The target is S-protein homolog 13 (SPH13) from Arabidopsis thaliana.

Target sequence: GRLELKNEISGVASVRKAKLAVRCWSNEDDLGWNMLKPKQSRIWKFTTMNMWPFQKTEFRCQFRSGFGTTNEDVVTVFSVKDGFRKQCGVGGDECFWVAKRDGFYLRRIVKDGGGDSRKKYVDVLKSKWVWKW

Starting nanobody (VHH), numbered sequentially along the chain: QVQLQESGGGLVQAGGSLRLSCAASGFFFDEYIMGWYRQAPGKEREFVAAISVNDKTVYADSVKGRFTISRDNAKNTVYLQMNSLKPEDTAVYYCATMDFDFEDVEYKFDHWGQGTQVTVSS

Here is the predicted structure of the unmutated complex.
Amino acid sequence: GRLELKNEISGVASVRKAKLAVRCWSNEDDLGWNMLKPKQSRIWKFTTMNMWPFQKTEFRCQFRSGFGTTNEDVVTVFSVKDGFRKQCGVGGDECFWVAKRDGFYLRRIVKDGGGDSRKKYVDVLKSKWVWKW
Amino acid sequence: QVQLQESGGGLVQAGGSLRLSCAASGFFFDEYIMGWYRQAPGKEREFVAAISVNDKTVYADSVKGRFTISRDNAKNTVYLQMNSLKPEDTAVYYCATMDFDFEDVEYKFDHWGQGTQVTVSS
């Protein structure tokens, strides 16, 4: 499987406001907080295993942007369970998430009916940035 | 250089109203969460209200329903409309900015104005 998380926050006057702090973990690994600069991606490549306790079958993240957090503090960004893979688009083994100025999006690859080598994307809003006290 | 200047304070009778303003400069105002805090003599500074970059608002319970925070990004100004004022609202009111500190990984109110006095007589 493949998980990509890309920071596309733009339309800001200060580059500092376009940074994104991300903490992601799987069942046994927590990499702590990491900062994504504008246009930077974090990519995880893994073999999906549906066998306790050797699972890298679910990834969860927390986000901190210059504009707030996701509505749910912890967001599942990859799972092999409960039809989650269908949300990532055709194939379901690769999930692509994009942070923008207004919120956090799932980027889905859509079929090009003409067989064009250029891929088409649809960005589906999963959460606006919100500020929690 | 961040600058915040409060205005609109003064003396008012209980039940009255005041509108505070905070003029901001030295930063890109529409990218920041803005808030109001107050400090009464002998007490710690307490939260009053905040407004996010997406115009979501939050209020302290003691002022909810009486105070309204708003912002005008074209004028780089945040407002606090205070209605039904009580003697307990007497304090110095401070405007503040909040930003995310990527080194400490936390949200902080890190720039403060000079304050404006609000006095509510009984």

All structures and binding outcomes here are computed predictions, and none comes from an assay.

## Mutant 1: Y107T

Y107T replaces a tyrosine in the binder's CDR3 with the much smaller threonine. The starting design cannot be placed reliably on the target, so the partners of Tyr107 are unknown. As long as Y107T is included, the binder is predicted to underperform the running best, which remains the starting design.

The mutant has no dependable pose either, so contacts cannot explain the loss.

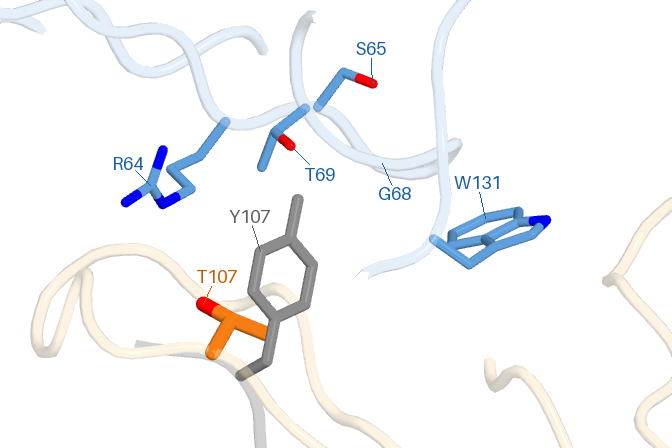
Close-up of Y107T, with the old side chain in gray, the new one in orange and target residues Arg64, Ser65, Gly68, Thr69 and Trp131 in blue. These views use one predicted model apiece and draw its polar contacts as dashes; the discussion ignores those that don't recur across predictions.

## Mutant 2: V105Y

V105Y puts a large aromatic residue in place of CDR3 Val105, whose contacts in the starting design are likewise uncertain. The V105Y variant's affinity for the target is estimated to be far higher than that of the running best, and the substitution is carried forward.

The binder now takes up a defined pose. Tyr105 lies against target Ala21, Trp33 and Asn34 and hydrogen-bonds to the backbone of Met35. The ring probably anchors CDR3 on a patch that valine is too short to cover.

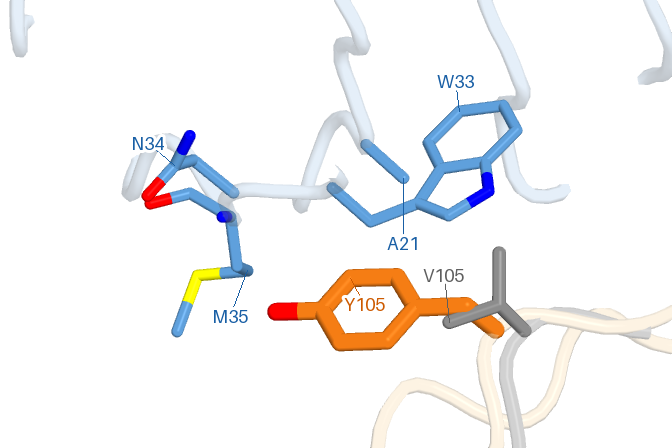
V105Y, shown with target Ala21, Trp33, Asn34 and Met35.

## Mutant 3: M98F

M98F exchanges a flexible CDR3 methionine, which rests on target Trp131, for phenylalanine. With M98F in place, the modelled binder plausibly binds the target about the same, and the running best is unchanged.

Phe98 reaches target Trp133 as well as Trp131, and binder Phe28 and Glu31 pick up target Ser14. However, Glu31 loses target Phe67 and its salt bridge to Arg101, while framework Phe47 leaves target Trp133. These gains and losses may cancel.

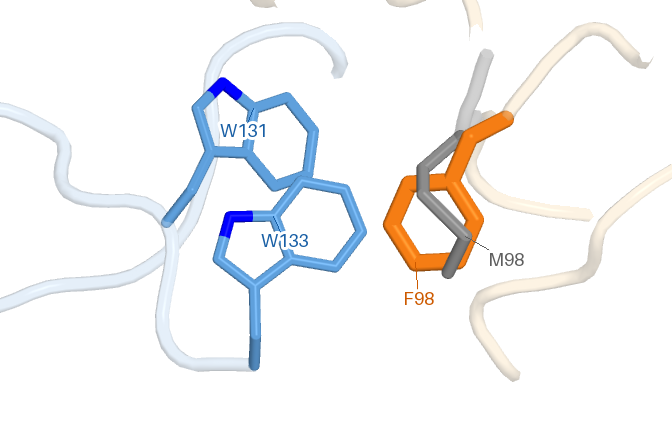
M98F beside target Trp131 and Trp133.

## Mutant 4: M98Y

M98Y places tyrosine at the same binder position, where methionine contacts target Trp131. For this binder, M98Y is predicted to be roughly binding-neutral, and it is not kept.

Tyr98 also spans target Trp131 and Trp133, with the same shift of CDR1 contacts toward target Ser14. Binder Asn54 loses its hydrogen bond to the backbone of target Trp129. Either ring seems to fit at position 98, but at the expense of contacts elsewhere.

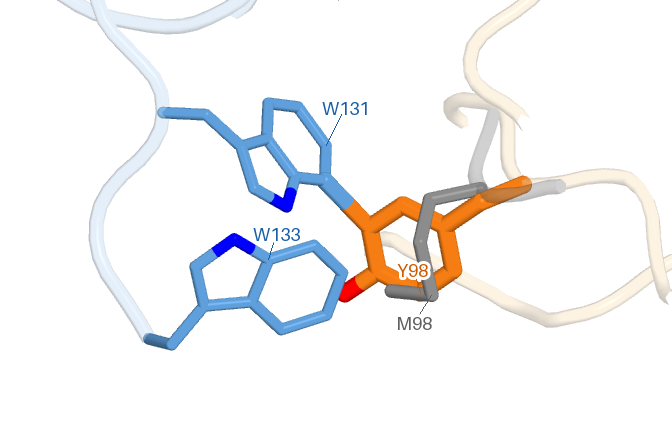
M98Y beside target Trp131 and Trp133.

## Mutant 5: V58K

V58K introduces a long, positively charged side chain into CDR2, where Val58 touches both target Trp131 and Trp133. Given V58K, computed binding to the target drops, so the running best retains valine.

Lys58 holds on to Trp133 alone, and binder Lys56 ends up near the like charge of target Lys128. Binder Glu31 also loses its salt bridge. Poorer nonpolar cover of the tryptophans and charge repulsion likely outweigh the gains, which include a contact between binder Ala50 and target Trp133.

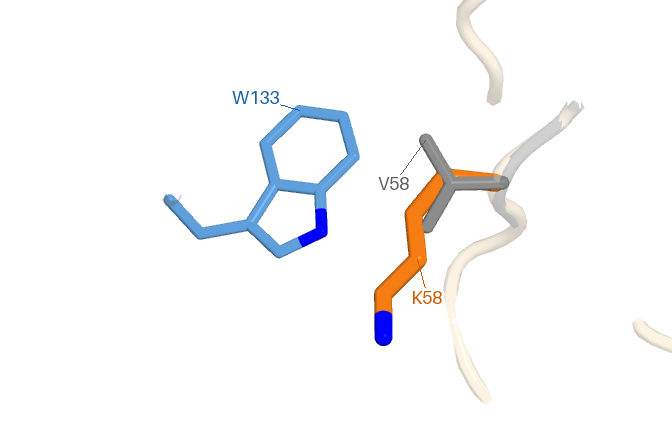
V58K with target Trp133, the old binder superimposed on the new pose.

## Mutant 6: F28W

F28W enlarges the aromatic side chain of CDR1 Phe28, which sits against target Ala13. The variant gives a predicted affinity loss and is set aside.

Trp28 finds no partner beyond Ala13. Binder Asn54 moves its hydrogen bond from the backbone of target Trp129 to that of Asp102, and binder Glu31 and Tyr107 lose target Arg101 and Trp131, respectively. The extra bulk may nudge the binder out of register while adding nothing locally.

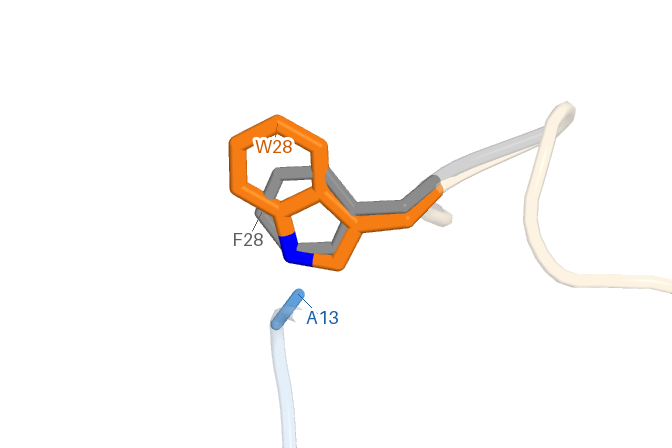
F28W next to target Ala13.

## Mutant 7: M98I

M98I replaces the CDR3 methionine on target Trp131 with a branched residue of similar size. As long as M98I is included, the binder is expected to outbind the running best. It joins V105Y in the new running best.

Ile98 contacts the same tryptophan, so the partners alone do not explain the gain. Isoleucine is less flexible than methionine and smaller than either ring tried here, which may let it settle on Trp131 at little entropic cost and without disturbing other contacts.

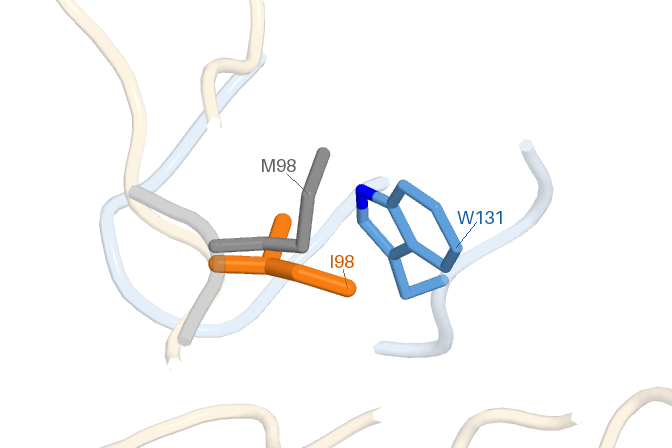
M98I next to target Trp131.

## Mutant 8: K56Q

K56Q swaps CDR2 Lys56, which only grazes target Val130, for neutral, polar glutamine. The K56Q variant's affinity is estimated to be close to that of the running best, so lysine stays.

Gln56 makes fuller contact with Val130. Other contacts reshuffle, with binder Ile98 reaching target Trp133 and binder Ile33 leaving target Phe67. Removing the charge appears insufficient in itself, perhaps because an amide is still a poor match for valine's hydrocarbon surface.

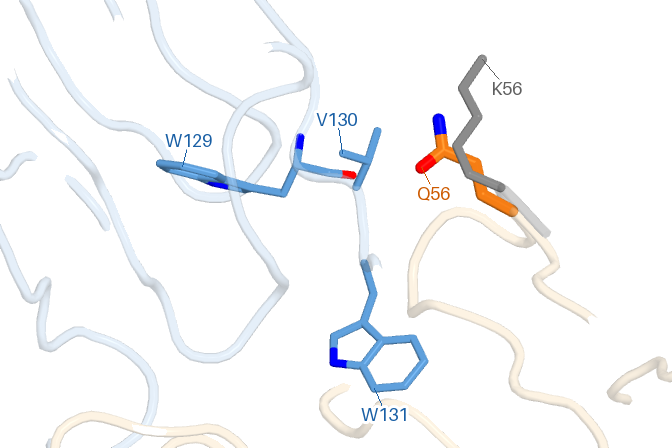
K56Q, shown with target Trp129, Val130 and Trp131.

## Mutant 9: E31V

E31V turns an acidic CDR1 residue into a small hydrophobic one. Glu31 lies against target Val12 and Ala13, hydrogen-bonds to the Ala13 backbone and forms a salt bridge with Arg101, while its own backbone bonds to target Lys17. With E31V in place, the prediction is that the binder plausibly binds worse, and the substitution is dropped.

Val31 preserves the backbone bond to Lys17 and touches target Phe67, but gives up the other interactions. Binder Tyr105 also loses target Asn34. The site likely favors glutamate's reach and polar bonding, neither of which valine can supply.

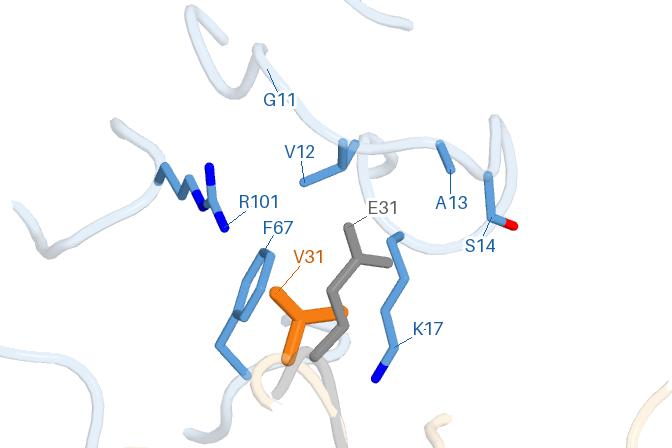
E31V among target residues including Val12, Ala13, Lys17, Phe67 and Arg101.

## Mutant 10: K56I

K56I puts isoleucine in place of the CDR2 lysine that brushes target Val130. For this binder, K56I helps predicted binding, and the running best becomes K56I/M98I/V105Y.

Ile56 rests against Val130, with no other change in contacts. Glutamine reaches the same residue without a predicted benefit, so the likely advantage is the pairing of two nonpolar side chains, which shields both from water.

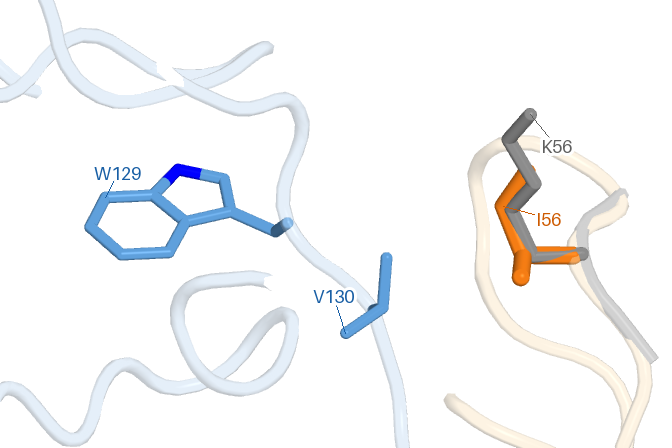
K56I beside target Trp129 and Val130.

## Mutant 11: F100W/Y105W

F100W/Y105W enlarges two CDR3 aromatics. Phe100 contacts target Ala21 and Arg64, and Tyr105 contacts target Ala21, Trp33 and Asn34. Given both substitutions, modelled binding falls, and neither is carried forward.

The tryptophans keep those partners, and binder Trp100 adds target Trp33. Farther away, binder Glu31, Ala50 and Ile56 lose their packing against target Ala13, Trp131 and Val130, respectively. Two larger rings on one patch may lever the other loops away, although the effect cannot be assigned to either substitution alone.

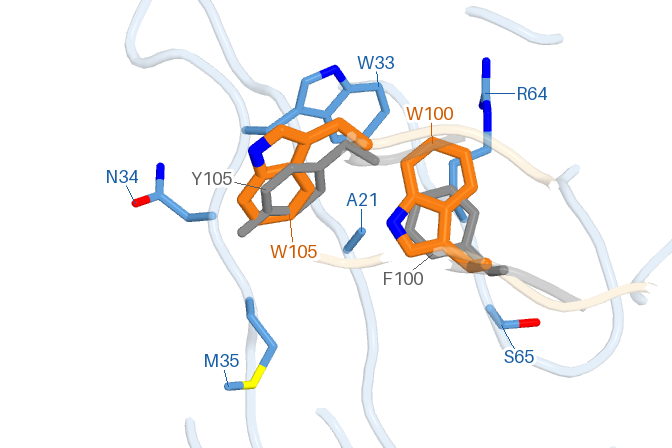
F100W/Y105W with target Ala21, Trp33, Asn34, Met35, Arg64 and Ser65.

## Mutant 12: I33H/A50W

I33H/A50W alters CDR1 Ile33, which touches target Phe67 and Trp131, and CDR2 Ala50, which also touches Trp131. The variant shows a loss of predicted affinity, leaving the running best as it is.

His33 retains both partners and hydrogen-bonds to the Phe67 backbone, while Trp50 extends to target Trp133. However, binder Asn54 loses its bond to target Trp129, and binder Ile56 leaves target Val130. Crowding around CDR2 or the burial of a polar histidine could be responsible, and this mutant does not separate the two.

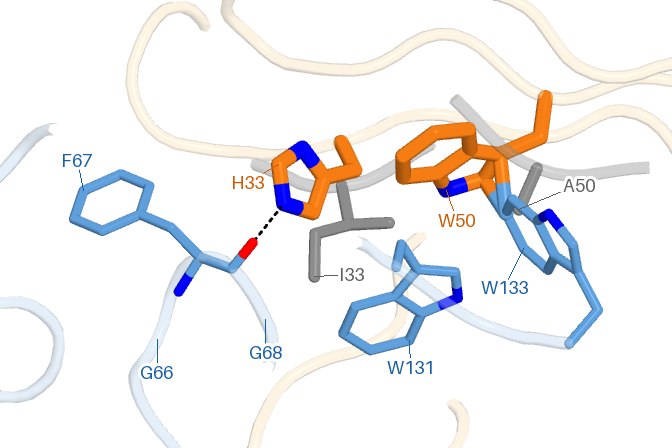
I33H/A50W with target Gly66, Phe67, Gly68, Trp131 and Trp133.

## Mutant 13: F28S/D110E

F28S/D110E removes the CDR1 ring that sits on target Ala13 and lengthens CDR3 Asp110, which is in marginal contact with target Arg16. As long as both are included, the binder is expected to track the running best closely. The pair is not adopted.

Ser28 hardly reaches Ala13, whereas Glu110 forms a salt bridge with Arg16. Binder Asp99 and Phe102 also gain packing against that arginine. The new interactions may offset the missing ring, or both substitutions may matter little.

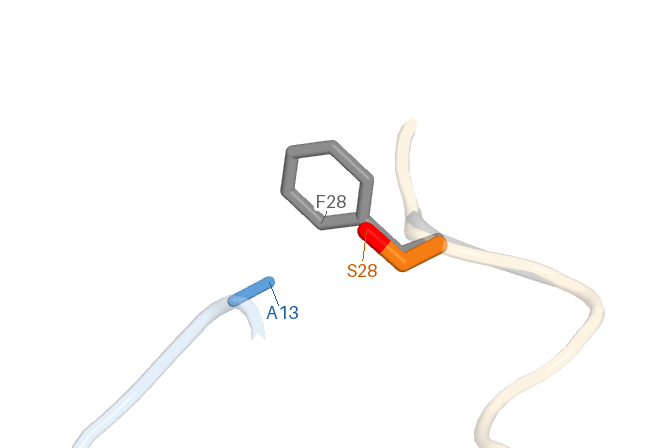
F28S next to target Ala13.

## Mutant 14: Y107W

Y107W substitutes tryptophan for CDR3 Tyr107. In the running best, this tyrosine lies against target Arg64, Gly68, Thr69 and Trp131 and hydrogen-bonds to the backbones of Ser65 and Gly68. The Y107W variant's affinity is estimated to be near that of the running best, and tyrosine is retained.

Trp107 keeps the packing but loses the hydrogen bonds. Binder Glu31 and Tyr105 gain bonds to the backbones of target Ser14 and Met35, respectively, which may compensate. Together with Y107T, this suggests that a large ring matters more than the hydroxyl, though the threonine result comes from a design with an uncertain pose.

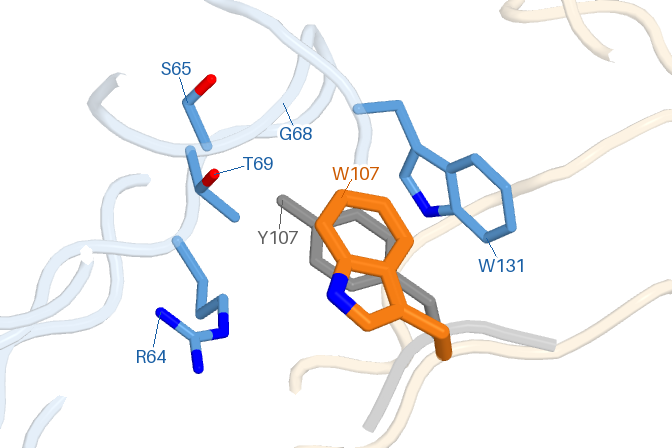
Y107W with target Arg64, Ser65, Gly68, Thr69 and Trp131.

## The resulting design

The best design overall is K56I/M98I/V105Y. It is predicted to bind far better than the starting design, and its interface is modelled with confidence.

Final sequence: QVQLQESGGGLVQAGGSLRLSCAASGFFFDEYIMGWYRQAPGKEREFVAAISVNDITVYADSVKGRFTISRDNAKNTVYLQMNSLKPEDTAVYYCATIDFDFEDYEYKFDHWGQGTQVTVSS

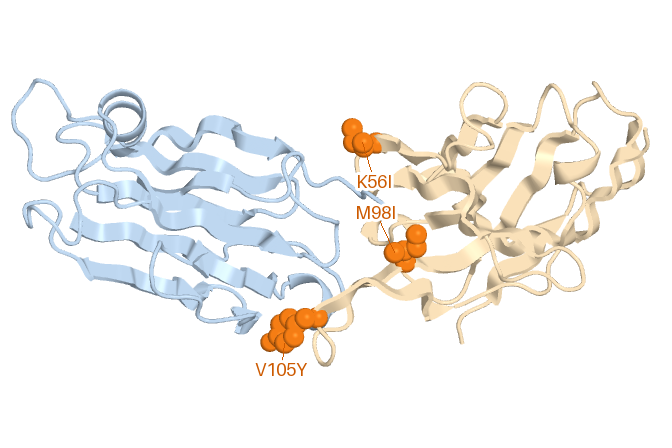
The whole final complex, with the target in pale blue, the binder in pale orange and the K56I/M98I/V105Y side chains as orange spheres.

## What SPH13 wants from a binder

The predictions favor an aromatic CDR3. Tyr105, on target Ala21, Trp33 and Asn34, gives the largest predicted gain. Binder Phe100 and Phe102 share the surface around Ala21, and position 107 accepts tyrosine or tryptophan against target Arg64, Gly68, Thr69 and Trp131.

Around target Val130, Trp131 and Trp133, compact nonpolar side chains fare best: isoleucine at binder positions 56 and 98 and valine at 58, alongside the original Ile33 and Ala50. The target's basic residues are met by acidic ones, with binder Asp30 pairing with Arg101 and binder Asp99 with Arg16 and Lys17 in the final model, although neither aspartate is varied. Glutamate is preferred to valine at binder position 31, where it hydrogen-bonds to the target backbone.

The predictions argue against lysine at binder positions 56 and 58, threonine at 107 and tryptophan at 28, as well as the pairs F100W/Y105W and I33H/A50W. Once the pose is established, larger rings often add a local contact while costing others, so the favored side chain is one that suits its own patch and leaves the other loops in place.